The starting design is a 93-residue minibinder that lays two helices against the bacterial Immunity protein 40, on a largely acidic surface of loops, strands and a helix. All structures and effects on binding are computed predictions, not measurements.

Target sequence: MTKEEYLNKHIYQGLKNLNTGFDAPSIYYFSENDFQVILKRVEEKGIGLTGIEPWQNGEYFDVKCFEDYDKLSTNSRWYWKAFEEFCKLNIRDLQFAASFYIPQENLISI

Starting design: NVEALIAETKQIGANAYRFVRKLRDAAAAKGEEGAAKFEKLERLETQTLHGLRDVKKVANGYLKEGTLSAEEAEALLNYLISEFEAIVAEAES

On the binder's first helix, Lys10 and Ala14 rest against target Tyr60, Tyr17 reaches Glu53 and Ser99, and Arg18, Arg21, Arg24 and Asp25 line the target loop from Phe22 to Ile27. On the second helix, Leu49 and Leu52 supply nonpolar contacts, while His50, Arg53, Lys56 and Lys57 face the target's Asp62, Glu67 and Asp68.

## Trial 1: R53Y

Binder Arg53 lies against target Cys65 and forms a salt bridge with Asp68. R53Y is predicted to be unfavorable for binding. Tyrosine hydrogen-bonds to Asp68 but cannot pair charges with it, and binder His50 and Tyr17 lose their bonds to target Glu67 and Ser99. Accommodating the large ring may disturb the wider interface.

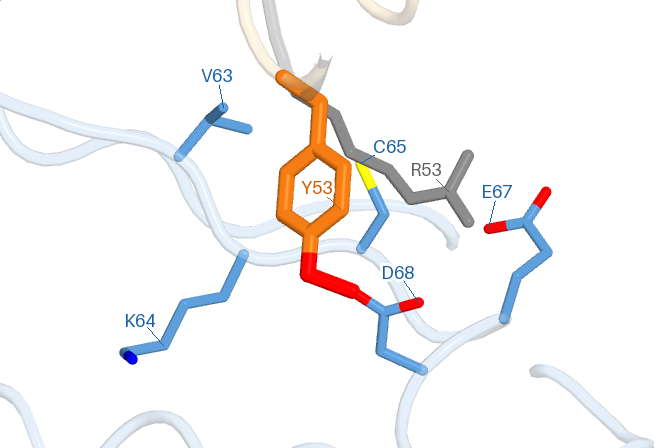
R53Y beside target Cys65, Glu67 and Asp68, with the old side chain gray, the new one orange and target residues blue. In every panel, a dashed line is a polar contact in that particular model; a bond that most other predictions lack is treated as absent in the text.

## Trial 2: D25I

Binder Asp25 hydrogen-bonds to the backbone and side chain of target Ser26. With D25I, the binder is expected to bind far less readily. The variant has no reliable placement on the target. Isoleucine cannot make either bond, and its branched shape may suit this loop poorly.

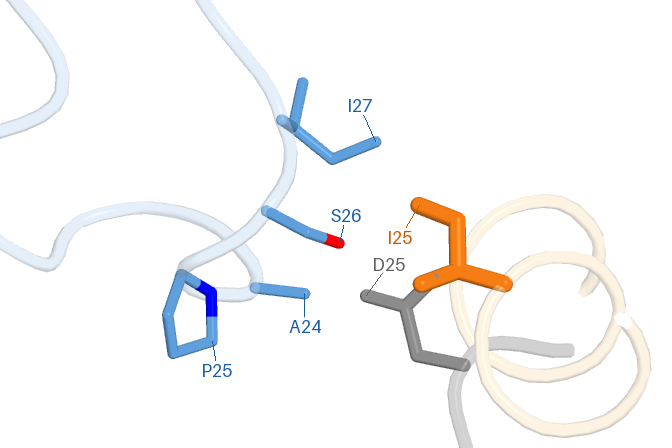
D25I beside target Pro25 and Ser26.

## Trial 3: L52E

Binder Leu52 rests against target Tyr60. Predicted binding of the L52E variant is far weaker than that of the working design. No dependable complex emerges, plausibly because glutamate replaces a nonpolar contact with negative charge near an already acidic surface.

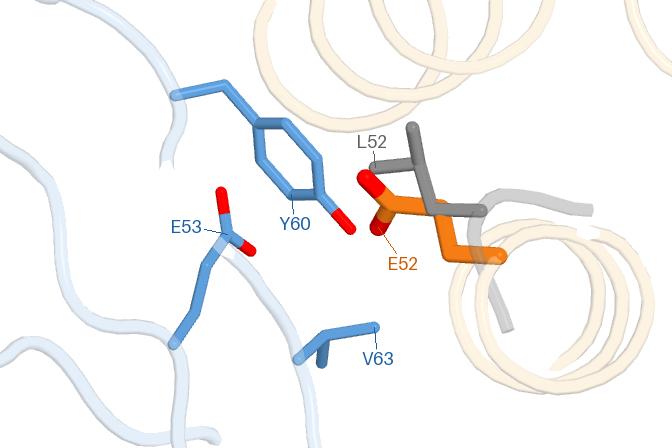
L52E with target Glu53, Tyr60 and Val63.

## Trial 4: K56S

Binder Lys56 forms a salt bridge with target Asp62 and bonds to the Val63 backbone, but sits close to the like-charged Lys64. The computed effect of K56S on binding is favorable, and the edit enters the working design. Serine hydrogen-bonds to Asp62. Elsewhere, binder Lys10 gains a bond to the target Phe61 backbone, while binder Arg21 loses one to Tyr29. Relief of repulsion or a small shift in seating may account for the gain.

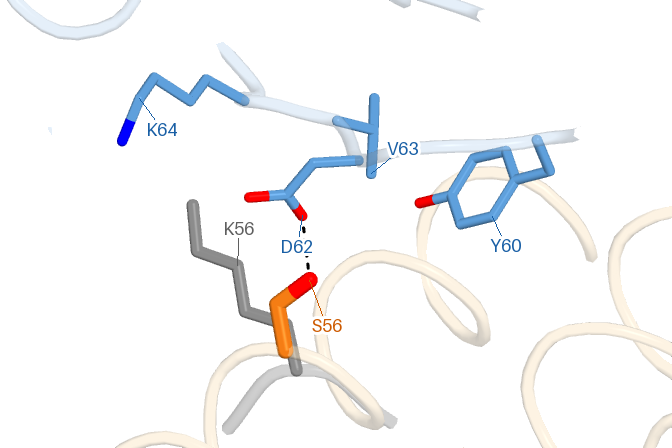
K56S near target Asp62, Val63 and Lys64.

## Trial 5: A14W and L49N

Binder Ala14 touches target Tyr60, and binder Leu49 lies against Glu53, Val63 and Cys65. Together, A14W and L49N are predicted to impair binding severely. The binder's position becomes uncertain. Tryptophan may crowd Tyr60 and asparagine may give up useful packing, but their effects cannot be separated.

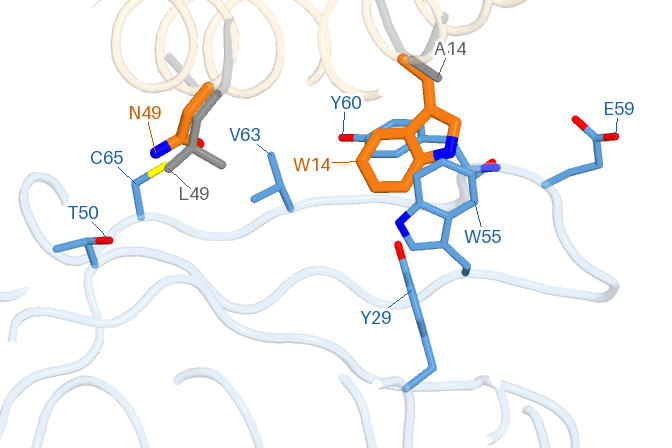
A14W and L49N laid onto the earlier design's pose, with target Trp55, Tyr60, Val63 and Cys65.

## Trial 6: R53H

Binder Arg53 still touches target Cys65 and pairs with Asp68. R53H is predicted to be neutral for binding and is not adopted. Histidine keeps the Cys65 contact and hydrogen-bonds to Asp68. The salt bridge therefore seems dispensable, and tyrosine's earlier cost may owe more to size or geometry.

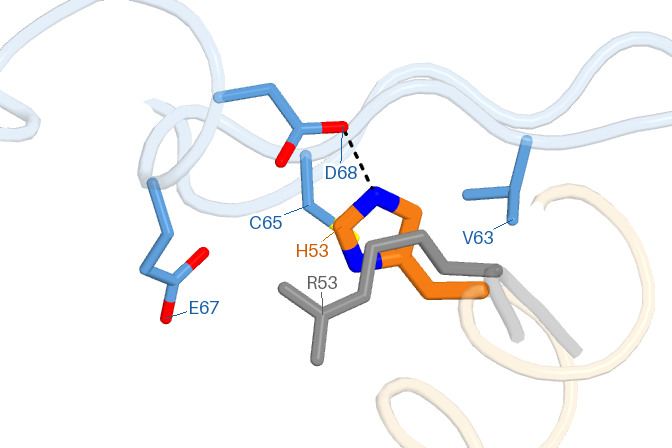
R53H beside target Cys65 and Asp68.

## Trial 7: R24N

Binder Arg24 donates a hydrogen bond to target Ser26. Carrying R24N, the binder is expected to engage the target less readily. Asparagine makes no lasting contact, probably because it is too short to reach the loop.

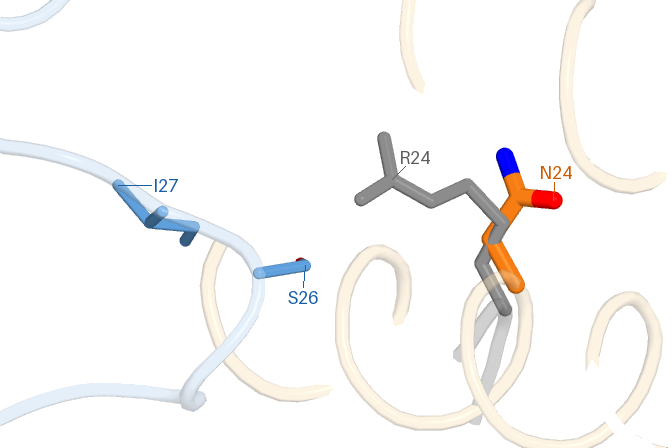
R24N near target Ser26 and Ile27.

## Trial 8: K22Q

Binder Lys22 only grazes target Ala24. Modelled binding of the K22Q variant is on par with that of the working design, which keeps lysine. Glutamine settles against Ala24, but this peripheral contact apparently adds little.

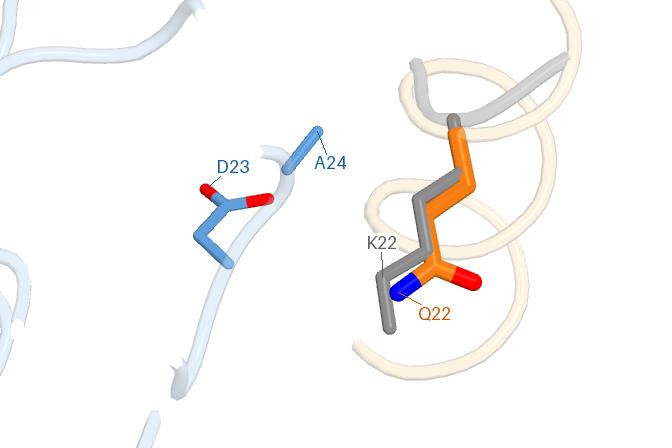
K22Q near target Asp23 and Ala24.

## Trial 9: L49K

Binder Leu49 contacts target Glu53, Val63 and Cys65. L49K has a favorable predicted effect on binding and is carried forward. Lysine retains the contacts with Val63 and Cys65 and adds a hydrogen bond to target Thr50, although binder Tyr17 loses its bond to Ser99. A long hydrocarbon stem with a positive tip likely suits a spot where nonpolar groups adjoin polar and acidic ones.

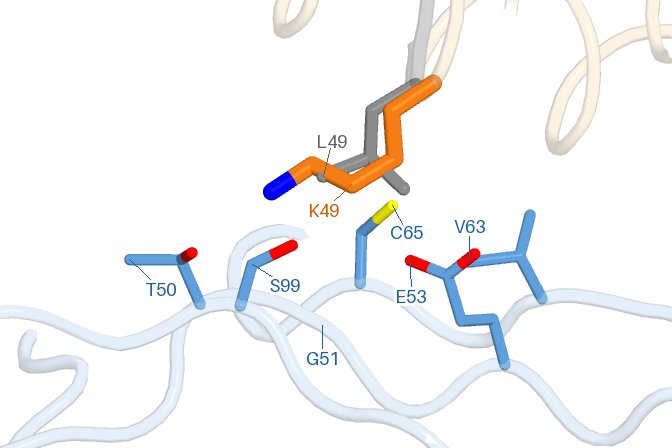
L49K among target Thr50, Glu53, Val63 and Cys65.

## Trial 10: R21E

Binder Arg21 forms salt bridges with target Asp23 and Glu53 and leans on Ile27. R21E is expected to impair binding greatly. Glutamate still touches Ile27, but both bridges vanish and its charge sits near Asp23. Exchanging attraction for repulsion is the likely cause.

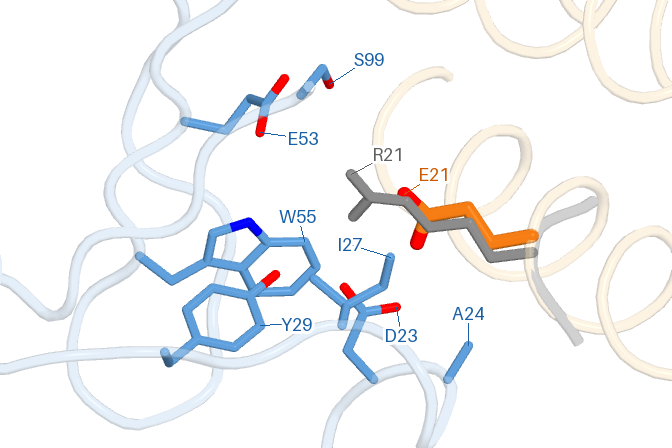
R21E with target Asp23, Ile27 and Glu53.

## Trial 11: R18I

Binder Arg18 lies against target Asp23 and Trp55. R18I is computed to be neutral for binding, so arginine stays. Isoleucine touches the same residues, suggesting that packing matters more than charge here.

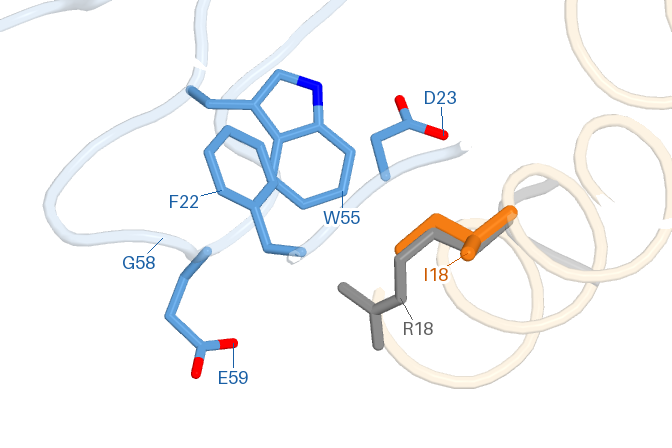
R18I beside target Asp23 and Trp55.

## Trial 12: Y17L and R24K

Binder Tyr17 rests on target Glu53 and hydrogen-bonds to it, while binder Arg24 bonds to Ser26. With Y17L and R24K, the binder is predicted to bind more readily, and both edits join the working design. Leu17 only brushes Glu53 and Trp55, and Lys24 has no persistent partner. Binder Lys49 leaves target Thr50, Val63 and Cys65 to bond with Ser99. These changes, mostly losses, do not explain the gain, and neither edit can be credited alone.

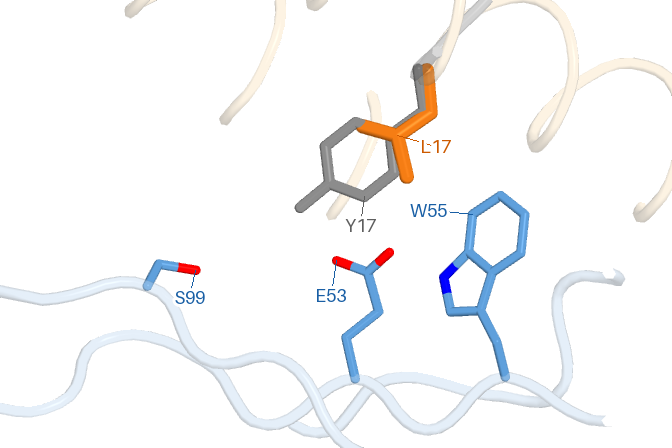
Y17L near target Glu53, Trp55 and Ser99.

## Trial 13: S56K

Binder Ser56 hydrogen-bonds to target Asp62, and S56K restores the starting residue. Predicted binding is about level with that of the working design, which retains serine. Lysine regains the Asp62 salt bridge, this time without a close approach to target Lys64. Serine's earlier advantage may thus depend on the surrounding interface.

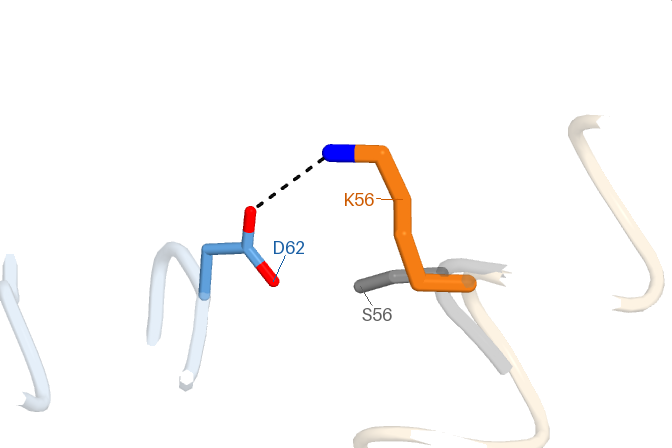
S56K beside target Asp62.

## Trial 14: L52Y and R53Y

Binder Leu52 touches target Tyr60, and binder Arg53 engages Cys65 and Asp68. The computed effect of L52Y with R53Y is strongly unfavorable. No trustworthy binding arrangement results. R53Y alone is detrimental in the starting design, and a ring at position 52 may add crowding at Tyr60, but each edit's share here is unknown.

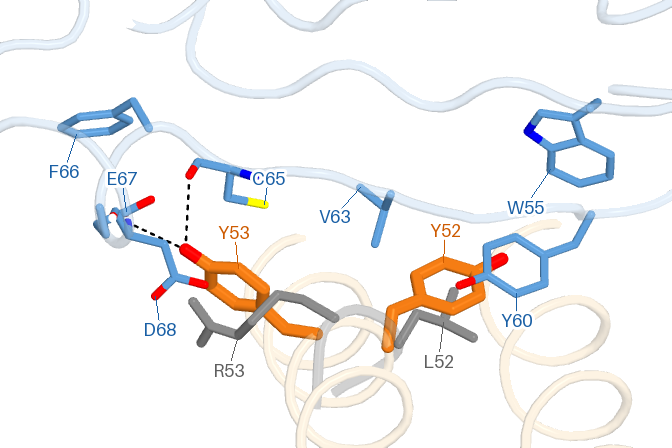
L52Y and R53Y with target Tyr60, Cys65 and Asp68.

## Trial 15: H50L

Binder His50 sits against target Cys65 and hydrogen-bonds to Glu67. H50L makes essentially no difference to predicted binding and is not kept. Leucine preserves the Cys65 contact without the hydrogen bond, which suggests that the bond contributes little.

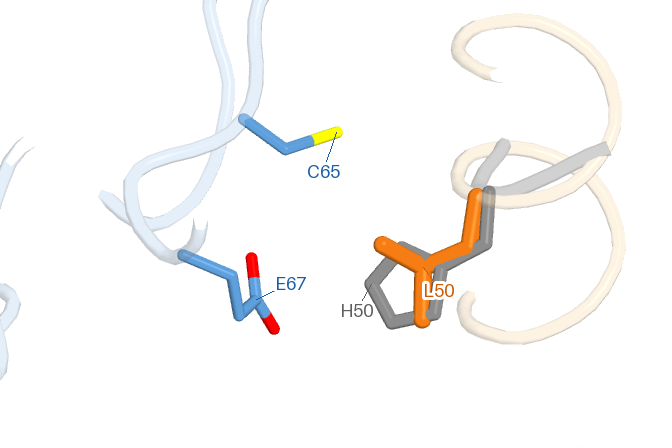
H50L beside target Cys65 and Glu67.

## Trial 16: D25Y

Binder Asp25 retains its hydrogen bonds to target Ser26. D25Y is predicted to be neutral for binding, and aspartate remains. Tyrosine lies against Pro25 and Ser26, while binder Arg18 trades its contact with target Asp23 for a bond to the Gly58 backbone. Ring packing may compensate for the lost bonds in a way isoleucine does not, although the two edits are made in different backgrounds.

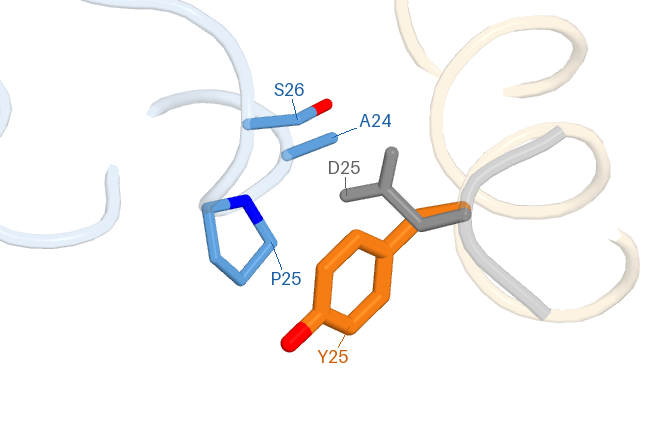
D25Y with target Ala24, Pro25 and Ser26.

## The final design and what the target favors

The best design of the series carries Y17L, R24K, L49K and K56S. Its predicted binding is far better than that of the start, and its interface is modelled with confidence.

Final design: NVEALIAETKQIGANALRFVRKLKDAAAAKGEEGAAKFEKLERLETQTKHGLRDVSKVANGYLKEGTLSAEEAEALLNYLISEFEAIVAEAES

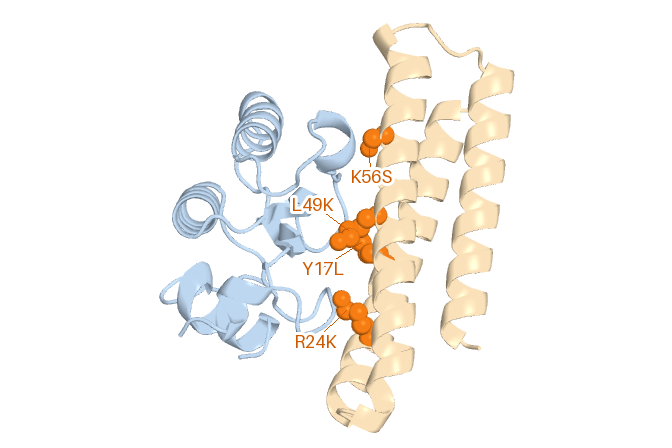
The final complex, with the target pale blue, the binder pale orange and the side chains that differ from the start as orange spheres.

The predictions favor a binder that places Arg21 between target Asp23 and Glu53 and meets target Tyr60 with the nonpolar Ala14 and Leu52. Binder Lys10 also contacts Tyr60 and Lys57 pairs with Asp68, though neither is varied. At the target's Ser26 loop, position 25 is served by hydrogen-bonding aspartate or by a tyrosine ring. Position 53 accepts arginine or histidine, each of which reaches both Cys65 and Asp68. Lysine is preferred to leucine at 49, serine is at least as good as lysine at 56, and Leu17 with Lys24 is favored as a pair. Positions 18, 22 and 50 tolerate the substitutions tried, all of which keep or add packing.

The predictions disfavor glutamate at binder positions 21 and 52, isoleucine at 25, asparagine at 24 and tyrosine at 53. Large aromatic residues facing target Tyr60 also look risky, though that evidence comes only from paired edits.